Biochemist: A phenylalanine sits on one helix of this site, in a hydrophobic patch bordered by charged side chains. The target is an HPt domain-containing protein from Cyclobacteriaceae, and the binder is a nanobody.

The target sequence is MYKQIKPDMIFHYFDQDIELINEILELVMDLNIQDLKQLMPLYDLGEIAAIKQKFHKSKPVFGFLGASGVNQHIEKIEEDIQNKFPIHHNELLVLLDELETDLQDFLKKTMDKKDLS

The starting nanobody is EVQLVESGGGVVQPGGSLRLSCAASGFTFNLSVMYWYRQAAGIERELIASIYAPGLTDYVDSVKGRFTISRDNSENTMYLQMNSLRAEDTGLYYCAAISVLSWLRSDEPEYWGQGTLVTVSS

Predicted complex (target, then binder):
């Protein structure tokens, strides 16, 4: 059972294109999730606009994955990044770890199906 | 060939409304991120609204609550409903798009429309 992703939504949007799905998930783990795990240095420098840009870059693909819980948490921070980021950042990191684990597990299952062909 | 064609621009009084359309062809519309940008004279083009499959949207603060982005995947068309228009909303409005896969690798839209002019004046 996945904590953050919804496989039915992933298959619905990508029309069971396993190769496309796998490529997207690897990019999300390598780029979007890592960017969002590294926001504290931007906050410490007062780069609020940069944090907003990282959120904007990530929310769409999280939507395709059905990760509405992660997006709702991001939106809570976006209401007032200056004041909300310190309050909610640690929980965001937990949600990102759960999302990454879900994506790794999902990728293993889709790669196993491809290998059985 | 990818084409994005905007329509619906015009002249409107402050407080009025307009609905912009962007007709798209030449790519898989439902697997795309779509944008509205605007450009006022002497200012860089700015992103004002985004829409993603499954219809997740995002807005800059200056348009939140007044503008609504939407899409109709069966008609390959994106819309921008603009309400409570202000003089500072005057400008060229551009439709832009990028495929989801390209979007993960790039910070810039892949495709642009020609723009449609919105003038808010009394």
């Amino acid at each position: 059972m996945y904590k953050q992703i919804k496989p039915d939504m992933i298959f619905h949007y990508f029309d069971q294109d396993i190769e496309l799905i796998n490529e997207i998930l690897e990019l999300v783990m390598d780029l979007n999730i890592q960017d969002l795990k590294q926001l504290m240095p931007l906050y410490d420098l007062g780069e609020i606009a940069a944090i907003k840009q990282k959120f904007h870059k990530s929310k769409p693909v999280f939507g395709f994955l059905g990760a509405s819980g992660v997006n709702q948490h991001i939106e809570k921070i976006e209401e007032d990044i200056q004041n909300k980021f310190p309050i909610h950042h640690n929980e965001l990191l937990v949600l990102l770890d759960e999302l990454e684990t879900d994506l790794q597990d999902f990728l293993k299952k889709t790669m196993d199906k491809k290998d059985l062909s | 060939e990818v084409q994005l064609v905007e329509s619906g621009g015009g002249v409107v009084q402050p407080g009025g409304s307009l609905r912009l359309s962007c007709a798209a062809s030449g790519f898989t519309f439902n697997l795309s991120v779509m944008y509205w940008y605007r450009q006022a004279a002497g200012i860089e083009r700015e992103l004002i609204a985004s829409i993603y499959a499954p219809g997740l949207t995002d807005y800059v603060d200056s348009v939140k609550g007044r503008f609504t982005i939407s899409r109709d995947n069966s008609e390959n068309t994106m819309y921008l409903q603009m309400n409570s228009l202000r003089a500072e909303d005057t400008g060229l409005y551009y439709c832009a798009a990028i495929s989801v896969l390209s979007w993960l690798r790039s910070d810039e839209p892949e495709y642009w429309g020609q723009g449609t002019l919105v003038t808010v004046s009394s």

How do they meet?

Structural biologist: That residue is target Phe64, counting sequentially along each chain, with no antibody numbering scheme. The nanobody's CDR2 and CDR3 both touch it, while CDR1 lies against target Tyr13 and Phe14. Every structure and outcome here is computed, and none is measured in a laboratory.

Biochemist: The first nanobody mutant is P54G, in CDR2, where the proline touches target Met9, Tyr13, Gly63 and Phe64. What happens?

Structural biologist: It is predicted to bind better than the start and becomes the running best. Gly54 trades those contacts for a backbone hydrogen bond to target Tyr13. Nanobody Leu31, Leu56 and Leu101 gain packing, although some contacts go, including the salt bridge from nanobody Arg105 to target Glu23. A small, flexible residue may let the loops settle differently.

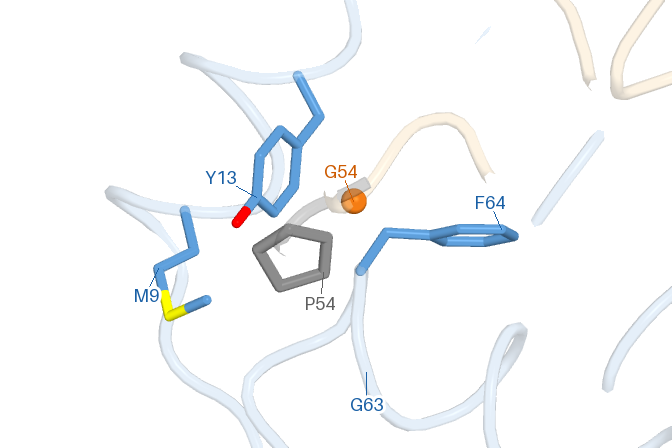
P54G beside target Met9, Tyr13, Gly63 and Phe64, with the old side chain gray, the new residue orange and target residues blue. Dashes in these pictures mark polar contacts in a single prediction; the text follows the consensus of the predictions, so the two can differ.

Biochemist: Nanobody Leu31 in CDR1 touches target Phe14 and Leu20, and Leu104 in CDR3 touches target Ile24, Leu27 and Val61. How does L31W with L104W fare?

Structural biologist: The pair is computed to be strongly unfavorable against the running best. No reliable binding arrangement emerges, so there are no new contacts to describe. Tryptophan may be too bulky at either position, or both.

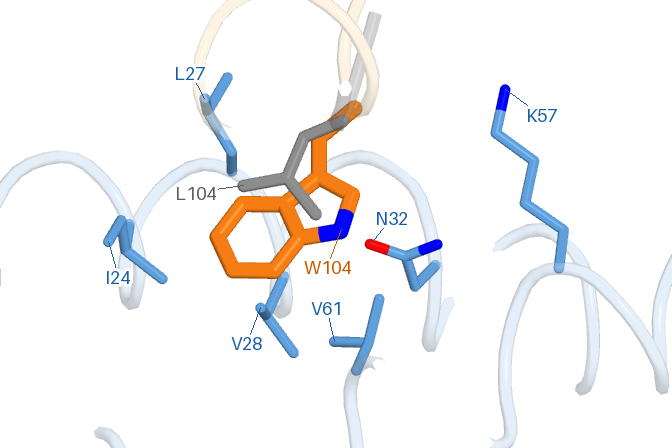
L104W among target Ile24, Leu27, Val28 and Val61.

Biochemist: What about N30H with L56Y? Asn30 in CDR1 hydrogen-bonds to target Asp15, and Leu56 in CDR2 rests against target Lys59 and Pro60.

Structural biologist: This mutant is predicted to bind better, and both substitutions join the running best. His30 keeps the bond to target Asp15 and adds hydrogen bonding with target Tyr13, though nanobody Gly54 loses its own bond there. Tyr56 keeps the leucine's packing and hydrogen-bonds to target Asn71. Both rings offer polar groups that plausibly suit the edge of the patch, but neither can take the credit alone.

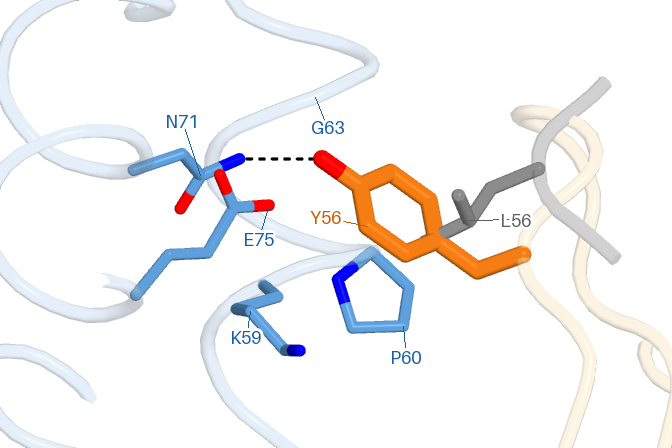
L56Y near target Lys59, Pro60 and Asn71.

Biochemist: Trp103 in CDR3 lies against target Lys57, Pro60 and Val61, with a backbone hydrogen bond to that lysine. What does W103F do?

Structural biologist: It is computed to be unfavorable, so tryptophan stays. Phe103 keeps the backbone bond but no longer reaches target Pro60. Nanobody His30 and Tyr56 also lose their hydrogen bonds to target Tyr13 and Asn71, respectively, so the smaller ring may shift the wider interface.

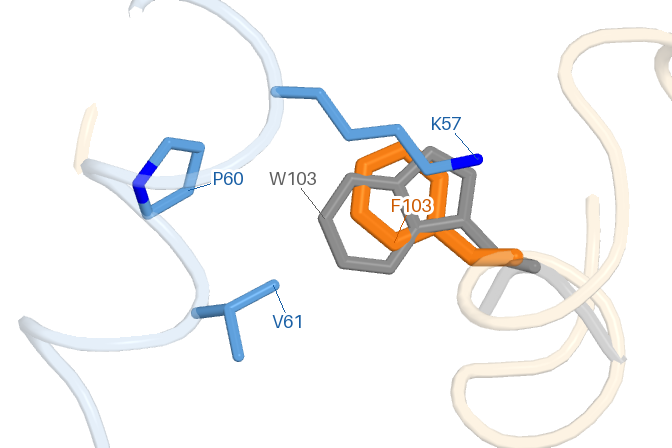
W103F with target Lys57, Pro60 and Val61.

Biochemist: In CDR2, Ala53 touches target Tyr13, and Asp58 touches target His56. How do A53V and D58S do together?

Structural biologist: They are computed to be favorable, and both are carried into the running best. Val53 contacts target Tyr13, Phe14 and Phe64, while Ser58 only grazes target His56. Nanobody Tyr56 gains a hydrogen bond to target Lys59, and nanobody His30 gives up its bonds to target Tyr13. Valine probably fills the aromatic cluster more fully than alanine, although the serine could contribute too.

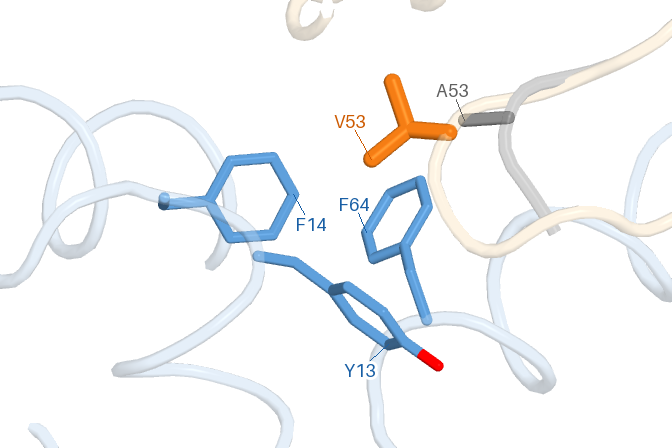
A53V beside target Tyr13, Phe14 and Phe64.

Biochemist: Take Y56R with S106T. Nanobody Tyr56 has that bond and its packing against target Lys59 and Pro60, while Ser106 in CDR3 just brushes target Lys57.

Structural biologist: Predicted binding is about the same, and the running best stands. Arg56 keeps the packing and forms a salt bridge with target Glu75, but it replaces the hydrogen bond with a positive charge close to target Lys59. Those effects may cancel. Thr106 remains as peripheral as the serine.

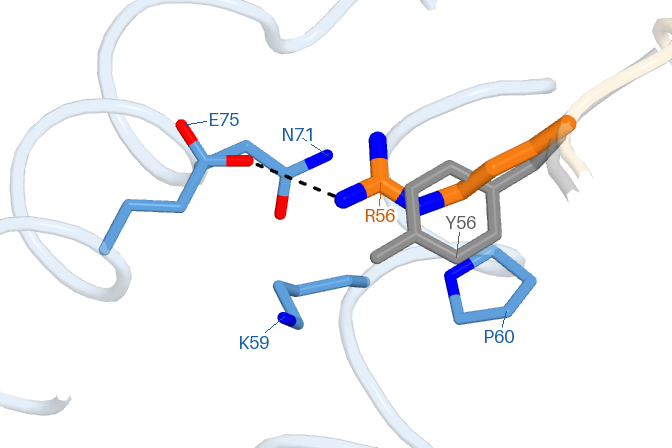
Y56R with target Lys59, Pro60, Asn71 and Glu75.

Biochemist: Leu101 in CDR3 lies along target Leu20, Glu23 and Ile24. What comes of L101I?

Structural biologist: The substitution is computed to be neutral and is not kept. Ile101 holds the same contacts and also reaches target Leu27. This stretch of helix seems to accept either branching pattern, and an added contact need not improve predicted binding.

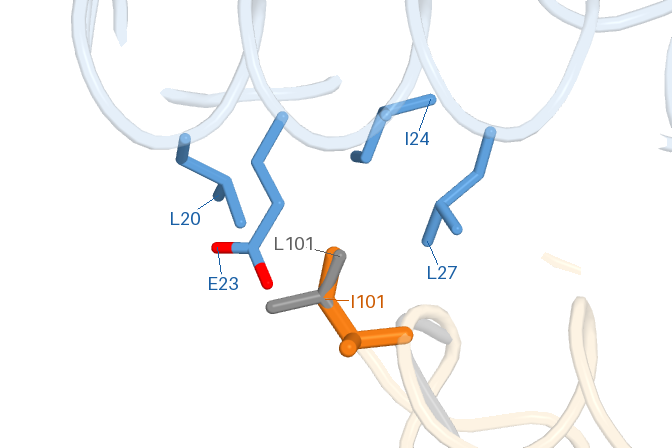
L101I along target Leu20, Glu23, Ile24 and Leu27.

Biochemist: And Y52L with R105W? Tyr52 in CDR2 sits against target Pro60, and Arg105 in CDR3 against target Leu27.

Structural biologist: That mutant is predicted to bind far worse than the running best. Each new side chain keeps its predecessor's partner, and nanobody Tyr56 loses its hydrogen bond to target Lys59. These contacts hardly explain so large a drop, or show which substitution causes it.

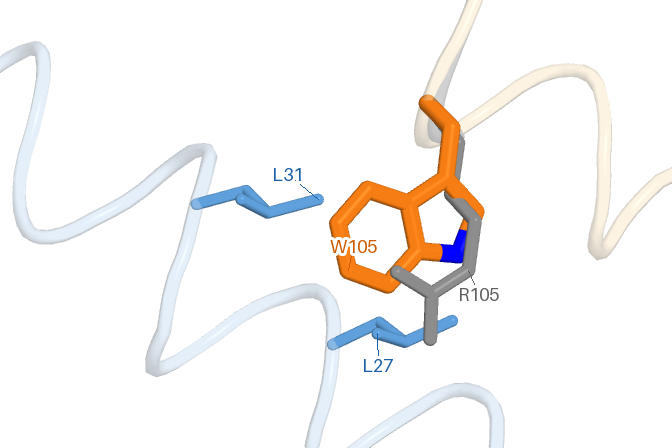
R105W near target Leu27 and Leu31.

Biochemist: Nanobody Val53 meets target Tyr13, Phe14 and Phe64. What does V53I change?

Structural biologist: It is predicted to bind about equally well, so valine stays. Ile53 touches the same rings, and nanobody Val100 gains contact with target Phe14. The cluster apparently has room for another carbon without rewarding it.

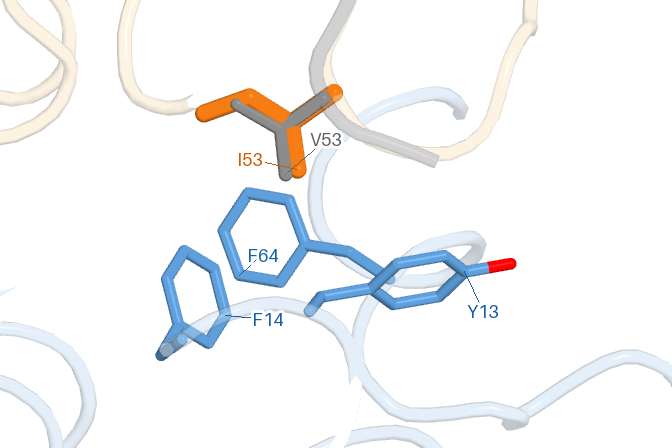
V53I with target Tyr13, Phe14 and Phe64.

Biochemist: Now Y52F with L104V. In the running best, Tyr52 contacts target Pro60, and Leu104 contacts target Ile24 and Leu27.

Structural biologist: Together they are computed to be highly unfavorable. Phe52 still meets target Pro60, while Val104 keeps target Leu27 but loses Ile24. Valine may be too short for that hydrophobic surface, though the missing tyrosine hydroxyl could matter as well.

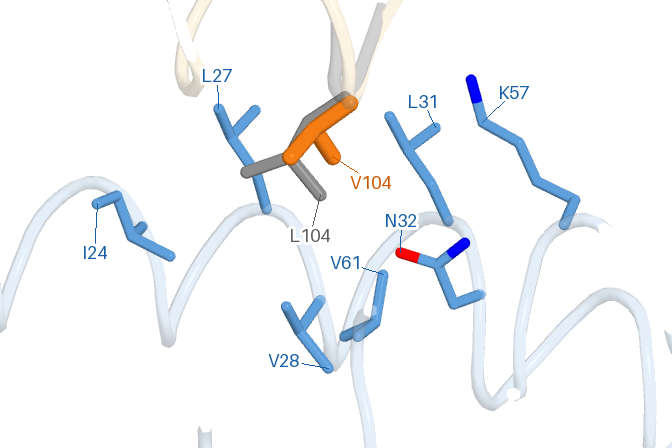
L104V among target Ile24, Leu27, Val28 and Val61.

Biochemist: What does W103F do in the present running best? The tryptophan still touches target Lys57, Pro60 and Val61.

Structural biologist: Here it is computed to be roughly neutral, and it is not adopted. Phe103 retains only its packing and backbone bond with target Lys57, but nanobody Leu104 picks up target Val61, and nanobody Val100 picks up target Phe14. Those neighbors may compensate, which suggests that the cost of a smaller ring depends on the rest of the design.

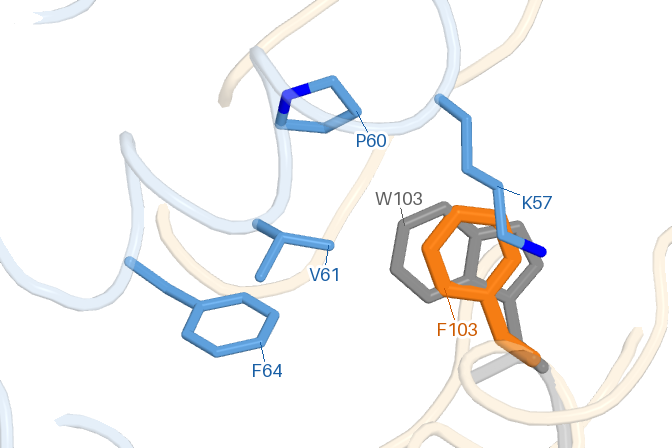
W103F beside target Lys57, Pro60, Val61 and Phe64.

Biochemist: How about V53S, at the valine that contacts target Tyr13, Phe14 and Phe64?

Structural biologist: With serine there, the nanobody is predicted to bind far worse. Ser53 only skims target Tyr13 and Phe64, and nanobody Leu31 loses target Leu20, although nanobody Leu104 gains some packing. A small polar group is probably a poor match for these aromatic rings. As a lone substitution, this ties the effect to position 53.

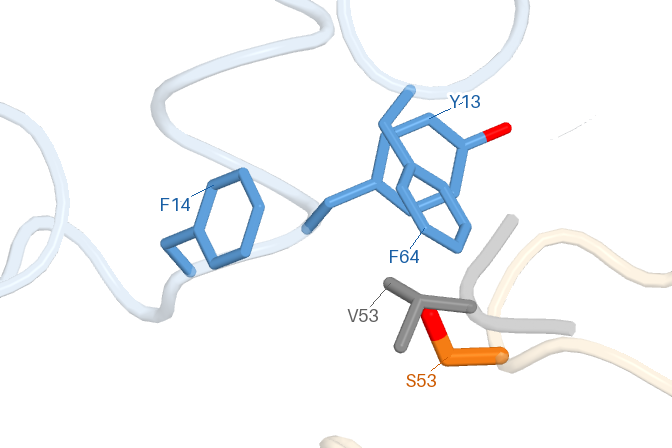
V53S near target Tyr13, Phe14 and Phe64.

Biochemist: Consider W103M with L104K. Nanobody Trp103 covers target Lys57, Pro60 and Val61, and its neighbor Leu104 covers target Ile24 and Leu27.

Structural biologist: The combination is computed to be very unfavorable, and the nanobody cannot be placed on the target with confidence. Burying a lysine's charge among hydrophobic residues is a likely cost, but it can't be separated from the loss of the tryptophan ring.

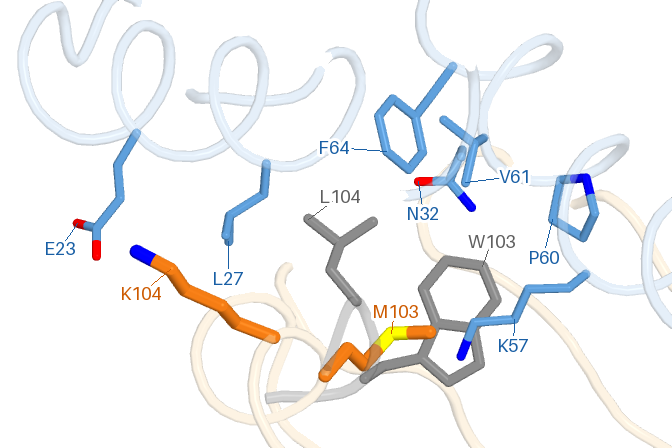
L104K and W103M, laid onto the earlier design's pose, with target Leu27, Lys57, Pro60 and Val61.

Biochemist: Nanobody Gly54 makes only glancing contact with target Tyr13, and Val100 in CDR3 rests against target Phe64. What follows from G54M with V100Y?

Structural biologist: This mutant is predicted to bind much worse, and it yields no dependable model of the complex. Both substitutions add bulk near the target's aromatic cluster, so crowding by either is plausible.

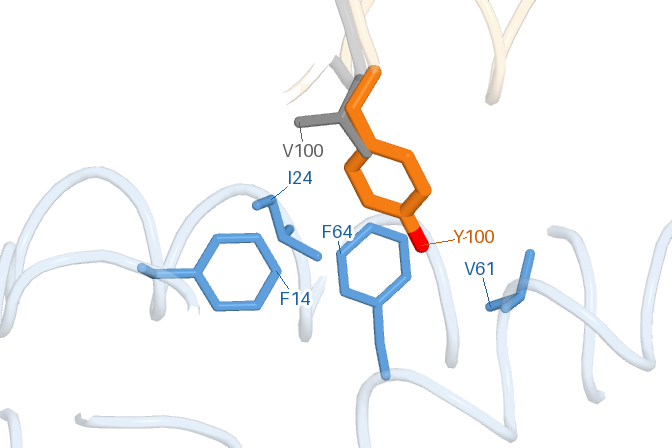
V100Y among target Phe14, Ile24, Val61 and Phe64.

Biochemist: And Y56R alone, replacing the tyrosine that hydrogen-bonds to target Lys59 and lies against it and Pro60?

Structural biologist: Predicted binding is essentially unchanged, so the running best keeps tyrosine. Arg56 again preserves the packing and pairs with target Glu75 while sitting near the like charge of target Lys59. The similar result with and without S106T suggests that the threonine matters little.

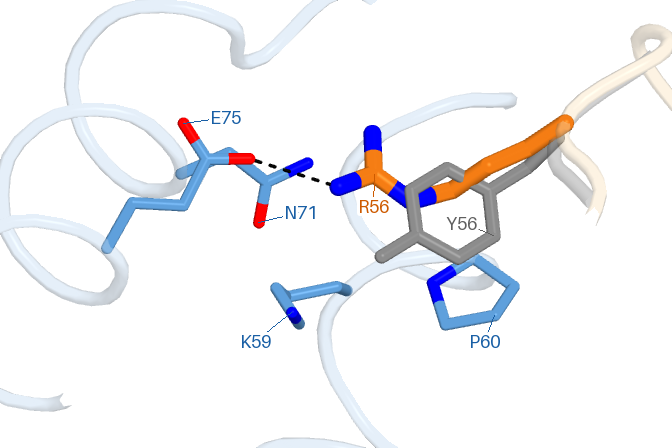
Y56R beside target Lys59, Pro60, Asn71 and Glu75.

Biochemist: Nanobody Tyr52 leans on target Pro60. What is the effect of Y52D?

Structural biologist: On its own, it is computed to be strongly unfavorable. Asp52 still touches target Pro60, so a lost partner isn't the explanation. An aromatic face generally stacks well against proline, whereas a carboxylate probably pays to shed water there and gets little back.

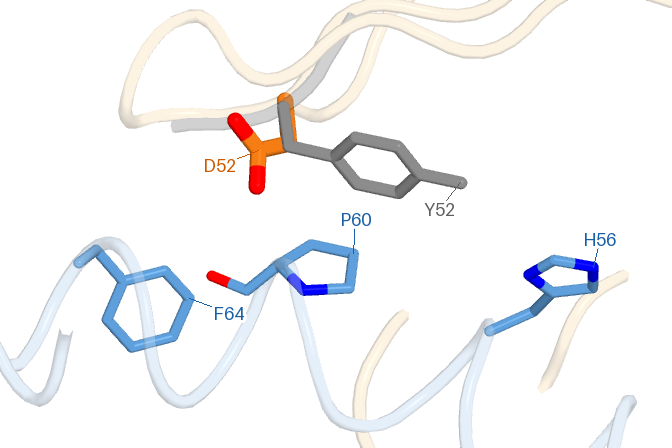
Y52D with target His56, Pro60 and Phe64.

Biochemist: Suppose Y52L comes with V53F. The tyrosine's partner is target Pro60, and the valine's are target Tyr13, Phe14 and Phe64.

Structural biologist: Compared with the running best, that is predicted to bind far worse. Leu52 keeps target Pro60, but Phe53 contacts only target Phe64, which nanobody Val100 no longer touches. The large ring may fit the cluster badly, although Y52L also appears in an earlier unfavorable pair and could be responsible.

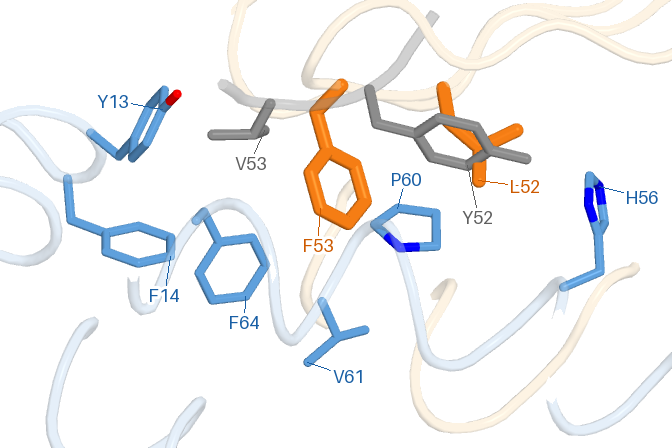
V53F and Y52L near target Tyr13, Phe14, Pro60 and Phe64.

Biochemist: What of G54L with Y56V? The glycine scarcely meets target Tyr13, and the tyrosine engages target Lys59 and Pro60.

Structural biologist: These are computed to be unfavorable by a wide margin. Leu54 gains packing against target Tyr13, Gly63 and Phe64, but Val56 makes no consistent contact, and nanobody Val53 loses target Phe14. The leucine may displace the loop, or the valine at 56 may simply lack reach.

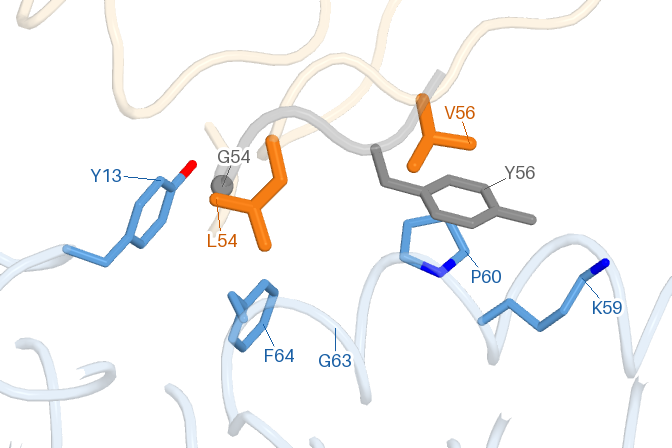
G54L and Y56V with target Tyr13, Lys59, Pro60, Gly63 and Phe64.

Biochemist: How does V53F fare with R105F? Nanobody Val53 sits among target Tyr13, Phe14 and Phe64, and nanobody Arg105 touches target Leu27.

Structural biologist: The mutant is predicted to bind much worse. Phe53 touches target Tyr13, Pro60 and Phe64 but misses Phe14, while Phe105 keeps target Leu27. CDR1 loses packing against target Asp15 and Leu20, and nanobody Tyr56 switches its hydrogen bond from target Lys59 to Asn71. An oversized residue at 53 would fit this pattern, but removing the arginine may also cost something.

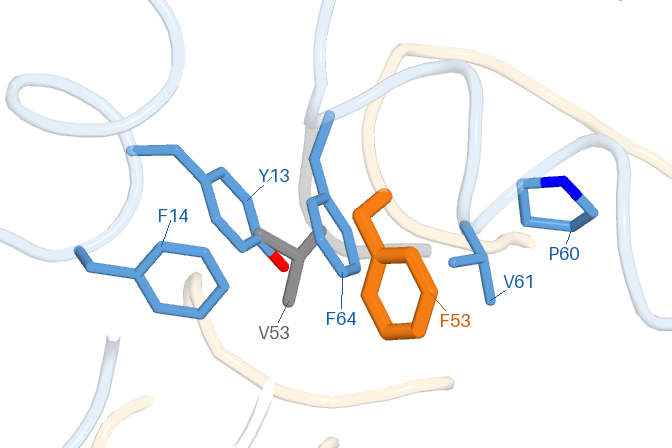
V53F among target Tyr13, Phe14, Pro60 and Phe64.

Biochemist: Which design ranks best overall?

Structural biologist: The one carrying N30H, A53V, P54G, L56Y and D58S. It is predicted to bind far better than the start, and its interface is modelled with confidence.

Its sequence is EVQLVESGGGVVQPGGSLRLSCAASGFTFHLSVMYWYRQAAGIERELIASIYVGGYTSYVDSVKGRFTISRDNSENTMYLQMNSLRAEDTGLYYCAAISVLSWLRSDEPEYWGQGTLVTVSS

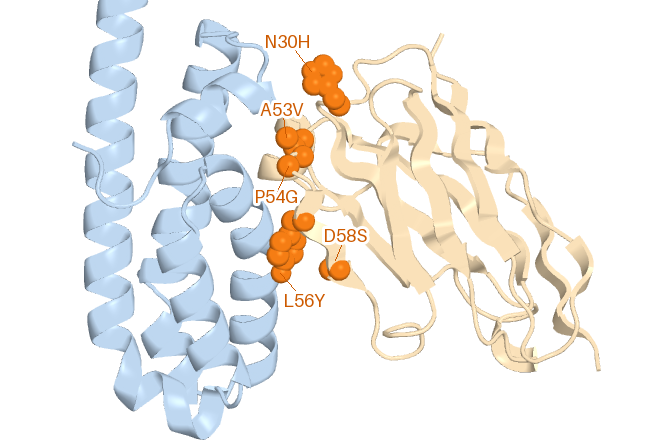
The whole final complex, with the target pale blue, the nanobody pale orange and the side chains that differ from the start as orange spheres.

Biochemist: So what does this target want from a binder?

Structural biologist: The predictions favor closely sized hydrophobic side chains in the middle and polar contacts around them. In the nanobody's CDR2, the clearest preferences are valine or isoleucine at 53, against target Tyr13, Phe14 and Phe64, and tyrosine at 52, against target Pro60. Glycine is favored at 54, and 56 takes a long side chain with a polar tip, either tyrosine or arginine.

In CDR3, the favored design sets Val100 against target Phe64, leucine or isoleucine at 101 along target Leu20, Glu23 and Ile24, and Leu104 against target Ile24 and Leu27. Tryptophan is the safer ring at 103, beside target Lys57, which also forms a salt bridge with nanobody Asp107. In CDR1, His30 hydrogen-bonds to target Asp15, and Leu31 covers target Phe14 and Leu20.

The predictions argue most directly against aspartate at nanobody position 52, serine at 53 and proline at 54. On the weaker evidence of paired substitutions, they also disfavor extra bulk at 31, 54 and 100, leucine or phenylalanine at 52, aromatic rings at 53 and 105, valine at 56, methionine at 103, and a larger, shorter or charged residue in place of Leu104.